# Antibody swaps against enterobactin esterase

The target is enterobactin/ferric enterobactin esterase from Enterobacteriaceae.

Target sequence: MTALKVGSESWWQSKHGPEWQRLNDEMFEVTFWWRDPQGSEEYSTIKRVWVYITGVTDHHQNSQPQSMQRIAGTNVWQWKTQLNANWRGSYCFIPTERDDIFSVPSPDRLELREGWRKLLPRR

Starting antibody Fv, numbered sequentially along each chain: VH: QVQLQQPGAELVKPGTSMKLSCKASGYVFVDYMMHWVKQRPGQGLEWIGMIYPSSGFTKYNENFKSKATLTVDKSSSTAYMQFSSLTSEDSAVYYCVRDALDEVAGSYPWGYWGQGTTLTVSS VL: DIVLTQSPASLAVSLGQRATISCRASESVILSGIDRLHWYQQKPGQPPKLLIFRADVLESGIPVRFSGSGSRTDFTLTINPVEADDVATYYCHQNRRPPFTFGSGTKLEIK

Folding the sequences together gives this model.
């Protein structure tokens, strides 16, 4: 079976949420994807895709803001983290055209809650 | 093989509206940006705007924002450019252009052009 | 807007000689380390045809006598040796950011 071109319609249709890879008995590496509706970096004005995820970036771990990284030349933004195997929570992504720390949204803002998702199943 | 099929010529009266078509084949239509370019006789090339068929995202040259509207029909793999209120200054050849995606390099020069539609606006 | 200034506007070159066409951008066309500057050939009644992309990469099927050089703001298209089939107008083009723009063109003729 031929590998799908990253960021193509077929590639995106193959994605059914975050992808979990077991590292050991306690931890998973989780890969998150966000589809840029404006295409690749030549066209898109999106400079950051801020990541909010329970226990990593929000109310418990907000010492440093985190953004997804674009896979160069594609409409794909990617972010990886490690989560405990028993982790449960929500996540969302906030795209912005600003490339500075002052564009980081407050985790308590109502618009962020529209993006919250329950990660089930996670293993 | 990639093909962008455009009507060869259109003759219209001033003040009317007109919709030019660009039928794509030989590739996955929604995966690639479609651009439109104007060339008046003996003059250079002007970028009109672009549409990303997968999301419907558009971006226009400011000089054409009030003149042209870009749309697509995904089911027929056809891109359209609609003119509002034609004048004699709109007489030109109009090209549709697909980005030439290089799966490895991620750079998308404009490698595939339609043959152009010669639009004549005449009383 | 990124303005592309081509020179000369027209150029007459003997068969077998070298033609040099210049394109200067009003600001850098580098995005993610790549020069987003491309060269096209256009013959009457035809759409533009891609020759060189990303400043210096030869498109498939284009003769090696075409070459591109330069970076950031200053770019050159070289045709060496010039052949009769090269009679055309040549354009540079940037896709660094919208609005995407073209140079005004250089018409090449044989002396």
């Amino acid at each position: 079976m031929t590998a799908l071109k990253v960021g193509s319609e077929s590639w995106w249709q193959s994605k059914h949420g975050p992808e979990w890879q077991r590292l050991n008995d306690e931890m998973f590496e989780v890969t998150f994807w966000w589809r840029d509706p404006q295409g690749s970096e030549e066209y898109s004005t999106i400079k950051r895709v801020w990541v909010y995820i329970t226990g990593v970036t929000d109310h418990h771990q907000n010492s440093q803001p985190q953004s997804m990284q674009r896979i160069a030349g594609t409409n794909v933004w990617q972010w990886k983290t490690q989560l405990n195997a028993n982790w449960r929570g929500s996540y969302c992504f906030i795209p912005t055209e600003r490339d500075d720390i002052f564009s980081v949204p407050s985790p308590d803002r109502l618009e962020l809650r529209e993006g919250w998702r329950k990660l089930l199943p996670r293993r | 093989q990639v093909q962008l099929q455009q009507p060869g010529a259109e003759l219209v009266k001033p003040g009317t509206s007109m919709k030019l078509s660009c039928k794509a084949s030989g590739y996955v239509f929604v995966d690639y940006m479609m651009h439109w370019v104007k060339q008046r006789p003996g003059q250079g090339l002007e970028w009109i705007g672009m549409i990303y068929p997968s999301s419907g995202f558009t971006k226009y040259n400011e000089n054409f924002k009030s003149k042209a509207t870009l749309t697509v029909d995904k089911s027929s793999s056809t891109a359209y450019m609609q003119f509002s209120s034609l004048t004699s200054e709109d007489s030109a050849v109009y090209y549709c252009v697909r980005d030439a995606l290089d799966e490895v390099a991620g750079s998308y020069p404009w490698g595939y052009w339609g043959q152009g539609t010669t639009l004549t606006v005449s009383s | 807007d990124i303005v592309l200034t081509q020179s000369p506007a027209s150029l007459a070159v003997s068969l077998g000689q070298r033609a040099t066409i210049s394109c200067r951008a009003s600001e850098s066309v580098i995005l993610s380390g790549i020069d987003r500057l491309h060269w096209y050939q256009q013959k009457p009644g035809q759409p533009p045809k891609l020759l060189i992309f990303r400043a210096d990469v030869l498109e498939s099927g284009i003769p090696v006598r075409f070459s591109g050089s330069g970076s950031r703001t200053d770019f050159t298209l070289t045709i060496n040796p010039v052949e009769a089939d090269d009679v055309a107008t040549y354009y540079c083009h940037q896709n660094r950011r919208p609005p995407f723009t073209f140079g005004s063109g250089t018409k090449l003729e044989i002396k």

All structures and effects on binding described here are computed predictions, and none has been measured.

## The CDR-H1 and CDR-H2 loops

To begin with a basic question, what does heavy-chain D31G do to affinity for the target?

Prediction: it reduces affinity sharply. In the starting design, this CDR-H1 aspartate rests against target S8 and hydrogen-bonds to the backbone of target E9. With glycine, no reliable bound arrangement emerges. Removing the side chain probably removes an anchor, and glycine may also loosen the loop. The starting design remains the parent sequence, the one on which the next swaps are made.

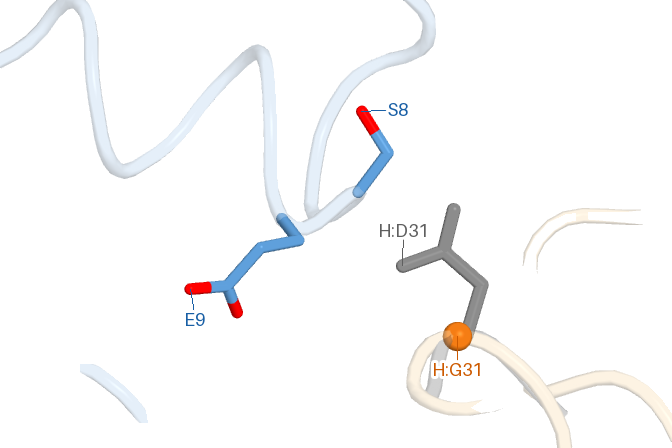
Heavy-chain D31G, laid onto the parent's pose near target S8 and E9, with the old side chain in gray, the new one in orange and target residues in blue. These views use one predicted model apiece and draw its polar contacts as dashes; some don't hold up in repeat predictions, and the text doesn't count them.

Suppose we claim that a design with heavy-chain Y52G and F57T plus light-chain S32F binds about as well as the parent sequence. True or false?

Prediction: false; it binds far worse. In CDR-H2, heavy-chain Y52 covers target P37, Q38 and G39 and hydrogen-bonds to target N75, while heavy-chain F57 lies against target Q38. Light-chain S32, in CDR-L1, only grazes target E41. The variant has no dependable placement on the target. Losing two aromatic rings is a plausible cause, but the three swaps cannot be judged separately. None is kept.

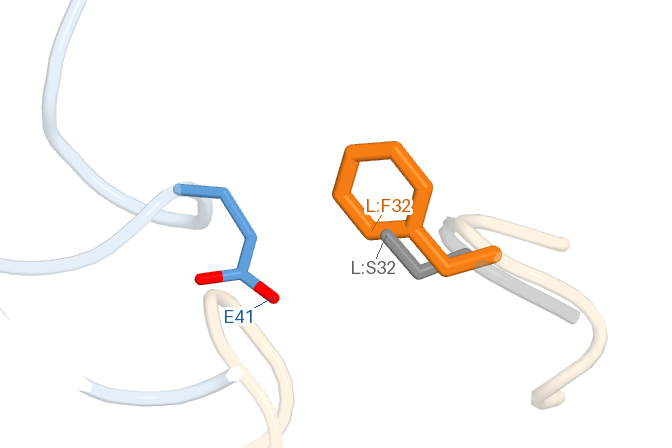
Light-chain S32F, laid onto the parent's pose beside target E41.

Do heavy-chain V30H, M33F and Y108I together bring a gain in affinity?

Prediction: no, affinity falls steeply. In the parent sequence, the CDR-H1 residues V30 and M33 touch target E9 and Y43 respectively, and Y108 in CDR-H3 just reaches target E42. The binding mode again becomes uncertain. Two larger side chains might crowd CDR-H1, or the missing tyrosine might reshape CDR-H3, but this design cannot tell us which. The parent sequence stands.

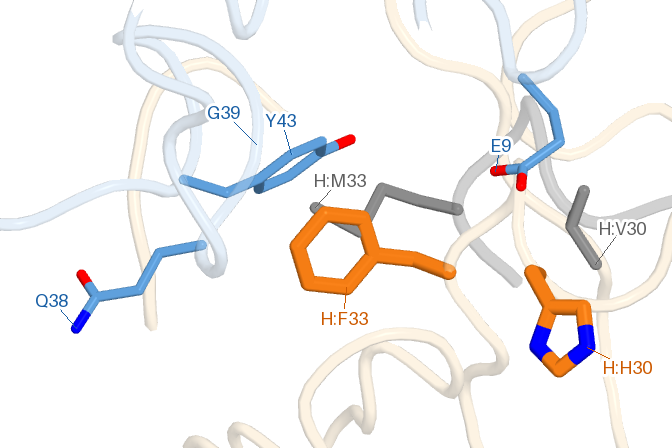
Heavy-chain M33F and V30H with target E9, Q38, G39 and Y43.

What does heavy-chain F57L, on its own, do to affinity?

Prediction: it reduces affinity greatly. The phenylalanine sits against target Q38, and with leucine the complex cannot be placed with any confidence. Both residues are hydrophobic, so shape probably matters here: a flat ring offers a glutamine a broad face that branched leucine cannot match. The swap is dropped.

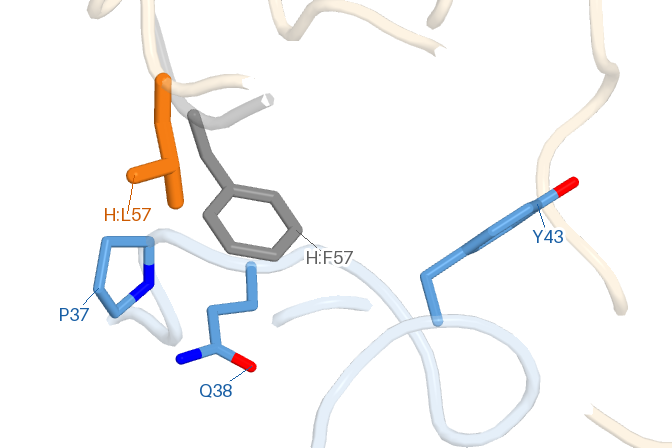
Heavy-chain F57L, laid onto the parent's pose near target P37, Q38 and Y43.

True or false: a design with heavy-chain M33H and F57Y binds about as well as the parent sequence?

Prediction: false; it binds better. Heavy-chain H33 keeps the contact that methionine makes with target Y43 and adds a hydrogen bond to the backbone of target Q38. Heavy-chain Y57 leans on the same Q38, as phenylalanine does. Histidine offers both a ring for packing and nitrogens for hydrogen bonding, which makes it an attractive explanation, though the gain belongs to the pair. Both swaps enter the parent sequence.

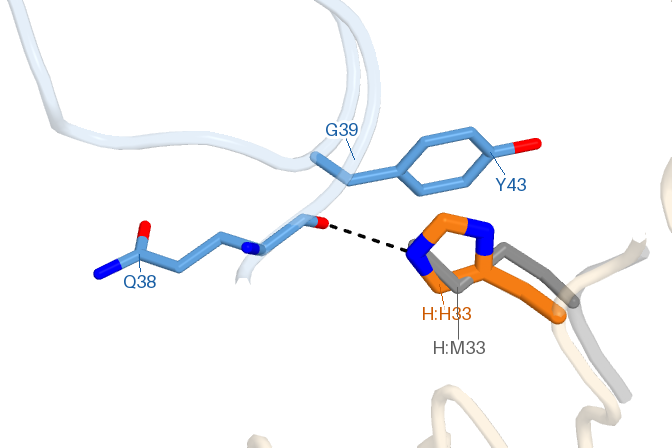
Heavy-chain M33H with target Q38, G39 and Y43.

## CDR-H3 and its neighbours

Is the combination of heavy-chain G106A, S107A and P109Y an affinity-raising change?

Prediction: yes, affinity improves. None of the three original CDR-H3 residues holds a lasting contact with the target. Afterwards, heavy-chain A106 meets target A72, A107 brushes target E42, and Y109 still has no stable partner. The backbone of the unchanged heavy-chain Y108 also gains a hydrogen bond to target E42. Replacing glycine and proline alters the shapes a loop can adopt, so the benefit may come from the loop settling differently. All three swaps are carried forward.

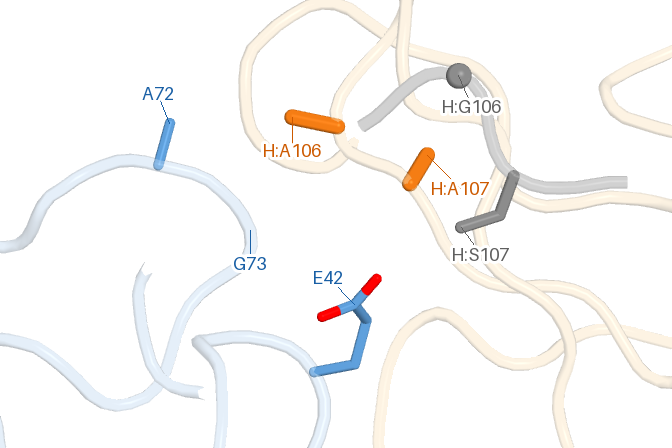
Heavy-chain G106A and S107A near target E42, A72 and G73, with the earlier binder laid onto the new pose.

What happens to affinity with heavy-chain H35Q and S55T plus light-chain S32Y?

Prediction: it stays about the same. At heavy-chain 35, in CDR-H1, histidine lies against target Y43, whereas glutamine hardly reaches it. At heavy-chain 55, in CDR-H2, threonine preserves both the packing on target P37 and the hydrogen bond to its backbone, as suits another small hydroxyl residue. Light-chain Y32 spreads across target E41, R70 and A72, well beyond the serine's reach. A gain and a loss may cancel, or neither may matter much. The parent sequence is unchanged.

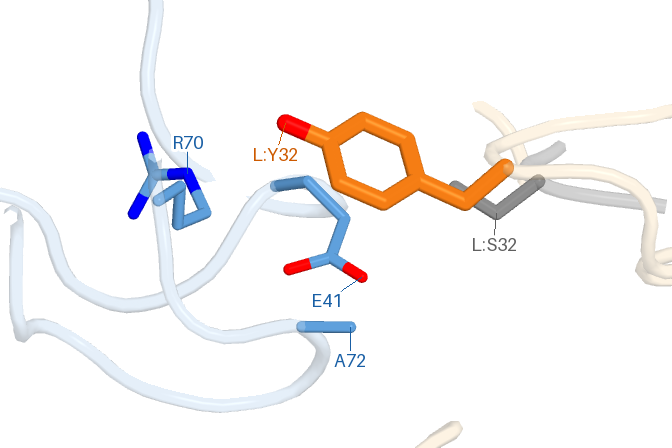
Light-chain S32Y with target E41, R70 and A72.

Here is a claim: heavy-chain A106T with light-chain L31Y binds about as well as the parent sequence. True or false?

Prediction: true, about equally. Heavy-chain 106 trades target A72 for G73. Light-chain 31, in CDR-L1, keeps target E42 but lets go of E41. Elsewhere, heavy-chain H35 gains a hydrogen bond to target Y43, while two others disappear: heavy-chain Y32 to target K5, and the heavy-chain Y108 backbone to target E42. Light-chain R36 also stops packing against target E42. The contacts alone do not explain why these losses cost so little. Neither swap is kept.

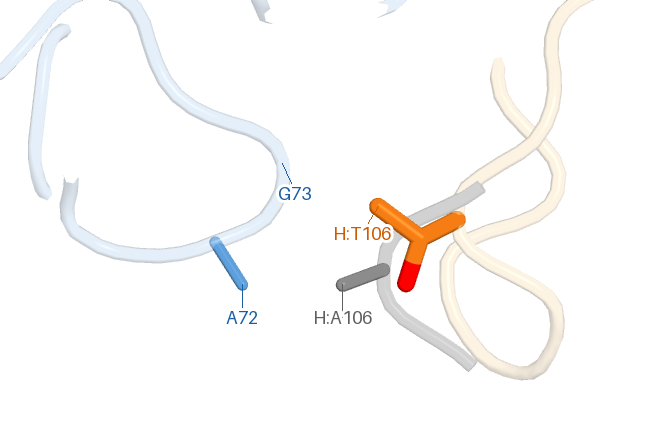
Heavy-chain A106T with target A72 and G73.

## CDR-H1 and the target's N-terminal stretch

Is heavy-chain Y32M a gain-of-affinity swap?

Prediction: no, affinity is essentially unchanged. The tyrosine hydrogen-bonds to target K5, whereas methionine makes only glancing contact with it, and heavy-chain Y108 picks up packing against target G73. The bond to the lysine therefore seems dispensable, at least when a sizeable uncharged residue fills the position. Tyrosine stays.

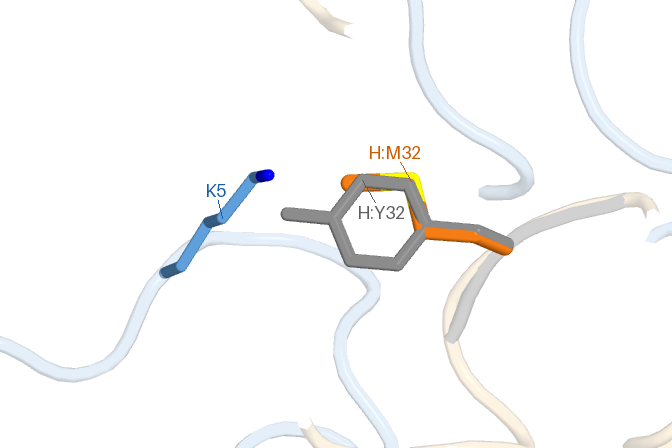
Heavy-chain Y32M beside target K5.

And what does heavy-chain Y32D do to affinity?

Prediction: it reduces affinity. We might expect aspartate to pair with target K5, but it holds no consistent contact with the target at all. Heavy-chain A106 also loses target A72, and light-chain L31 loses target E41. Since methionine is tolerated, the likely trouble is lost bulk or added charge, more than the missing hydrogen bond. The swap is discarded.

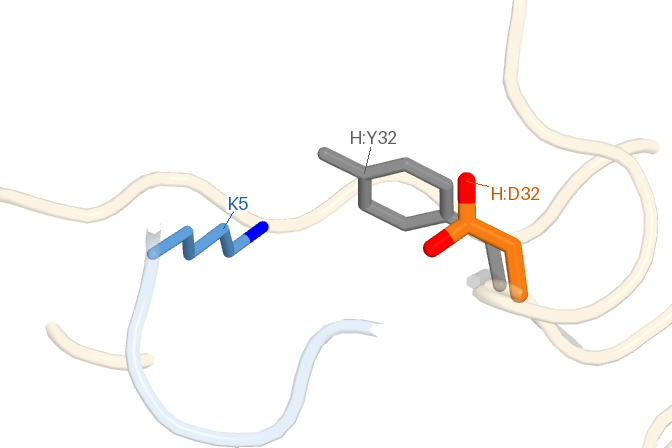
Heavy-chain Y32D beside target K5.

True or false: the heavy-chain D31R variant and the parent sequence bind about equally?

Prediction: false; the variant binds far worse. The aspartate's contact with target S8 and its hydrogen bond to the backbone of target E9 give way to an unresolved binding mode. A nearby glutamate might seem to invite arginine, but aspartate bonds to its backbone, where a short hydrogen-bond acceptor is probably what fits. Glycine and arginine both lack that feature. Aspartate is retained.

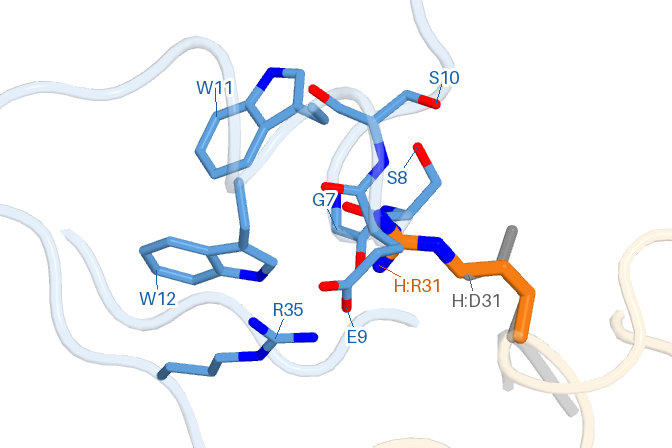
Heavy-chain D31R, laid onto the parent's pose near target S8, E9, W12 and R35.

## Around the target loop from Q38 to Y43

Does heavy-chain Y108W give a gain in affinity?

Prediction: yes, affinity improves. In the current parent sequence, this tyrosine packs against target S40, E42 and Y43, bonds through its own backbone to E42, and hydrogen-bonds to the backbone of target G73. Tryptophan keeps both bonds and the packing on E42. It gives up packing on S40 and Y43 but forms a hydrogen bond to S40. The larger ring system plausibly fits better between the two target loops while still offering a hydrogen-bond donor. W108 joins the parent sequence.

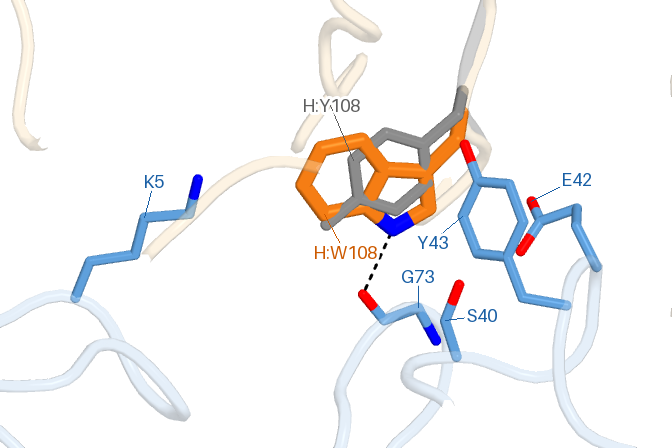
Heavy-chain Y108W with target S40, E42, Y43 and G73.

How does heavy-chain H33I affect affinity?

Prediction: it reduces affinity sharply. Isoleucine still touches target Y43, but its side chain cannot hydrogen-bond to the backbone of target Q38. Heavy-chain Y52 also slips off target P37, and new packing between heavy-chain H35 and target Y43 does not make up the difference. The lost bond probably contributes, and isoleucine's branching close to the backbone may disturb its neighbours. Histidine stays.

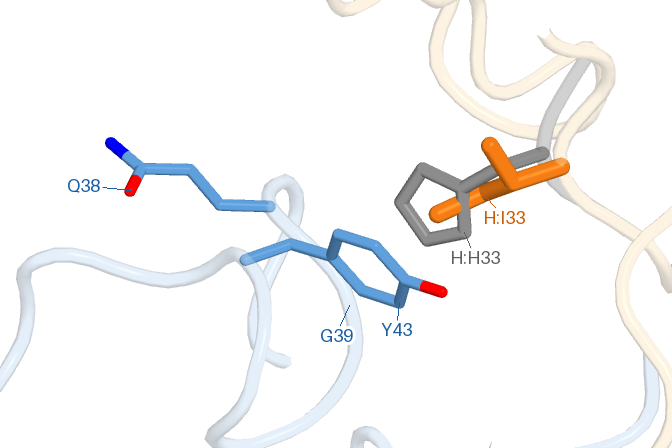
Heavy-chain H33I with target Q38, G39 and Y43.

Suppose we claim that light-chain N95I binds about as well as the parent sequence. True or false?

Prediction: true, about equally. This CDR-L3 asparagine only skims target E42. Isoleucine makes fuller contact with it, and heavy-chain H35 gains packing against target Y43. A hydrocarbon side chain offers nothing to a glutamate's charge, which may be why the closer contact brings no clear benefit. The swap is not adopted.

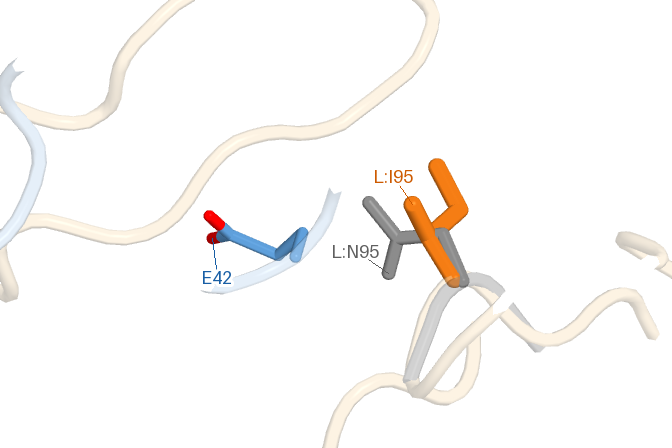
Light-chain N95I beside target E42.

Is heavy-chain H33F a gain-of-affinity swap?

Prediction: no, it reduces affinity. Phenylalanine lies against target Q38, G39 and Y43, but the histidine's hydrogen bond to the Q38 backbone is gone. The penalty is milder than with isoleucine, suggesting that a flat ring supplies part of what the site needs and a polar nitrogen supplies more. Histidine is retained.

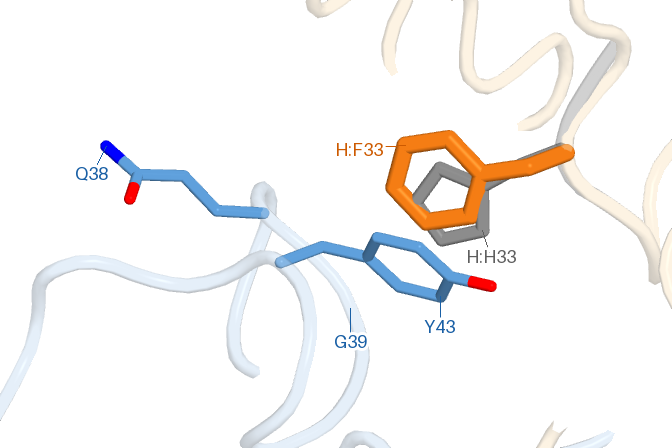
Heavy-chain H33F with target Q38, G39 and Y43.

## What the target wants from a binder

The best design carries heavy-chain M33H, F57Y, G106A, S107A, Y108W and P109Y, with the light chain unchanged. It has a confidently modelled interface and is predicted to bind far better than the starting design.

Its sequence: VH: QVQLQQPGAELVKPGTSMKLSCKASGYVFVDYHMHWVKQRPGQGLEWIGMIYPSSGYTKYNENFKSKATLTVDKSSSTAYMQFSSLTSEDSAVYYCVRDALDEVAAAWYWGYWGQGTTLTVSS VL: DIVLTQSPASLAVSLGQRATISCRASESVILSGIDRLHWYQQKPGQPPKLLIFRADVLESGIPVRFSGSGSRTDFTLTINPVEADDVATYYCHQNRRPPFTFGSGTKLEIK

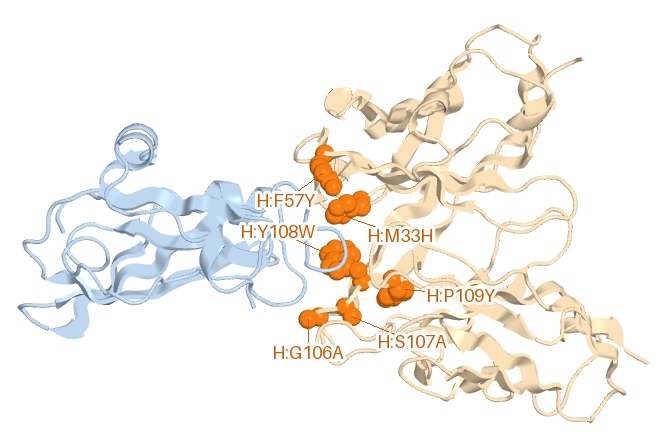
The whole final complex, with the target in pale blue, the binder in pale orange and side chains that differ from the start as orange spheres.

The predictions favor a binder that grips the target loop from P37 to Y43 with rings and well-placed hydrogen bonds. On the heavy chain, that means histidine at 33 for the target Q38 backbone, an aromatic ring at 57 against Q38, and tryptophan at 108 linking target S40, E42 and G73. Aspartate at heavy-chain 31 is favored as a second anchor at target S8 and E9. The CDR-H3 residues A106, A107 and Y109 are favored as a group.

Other modelled contacts are worth preserving, although no single swap tests them. Heavy-chain Y52 and S55 hold target P37, heavy-chain M50 and D99 and light-chain F100 surround target Y43, and light-chain R36 forms a salt bridge with target E42.

The predictions argue against glycine or arginine at heavy-chain 31, aspartate at 32, isoleucine or phenylalanine at 33, and leucine at 57. They also show no clear reward in the designs that enlarge light-chain contacts with target E41 and E42, so touching more of the target is not enough to improve predicted affinity.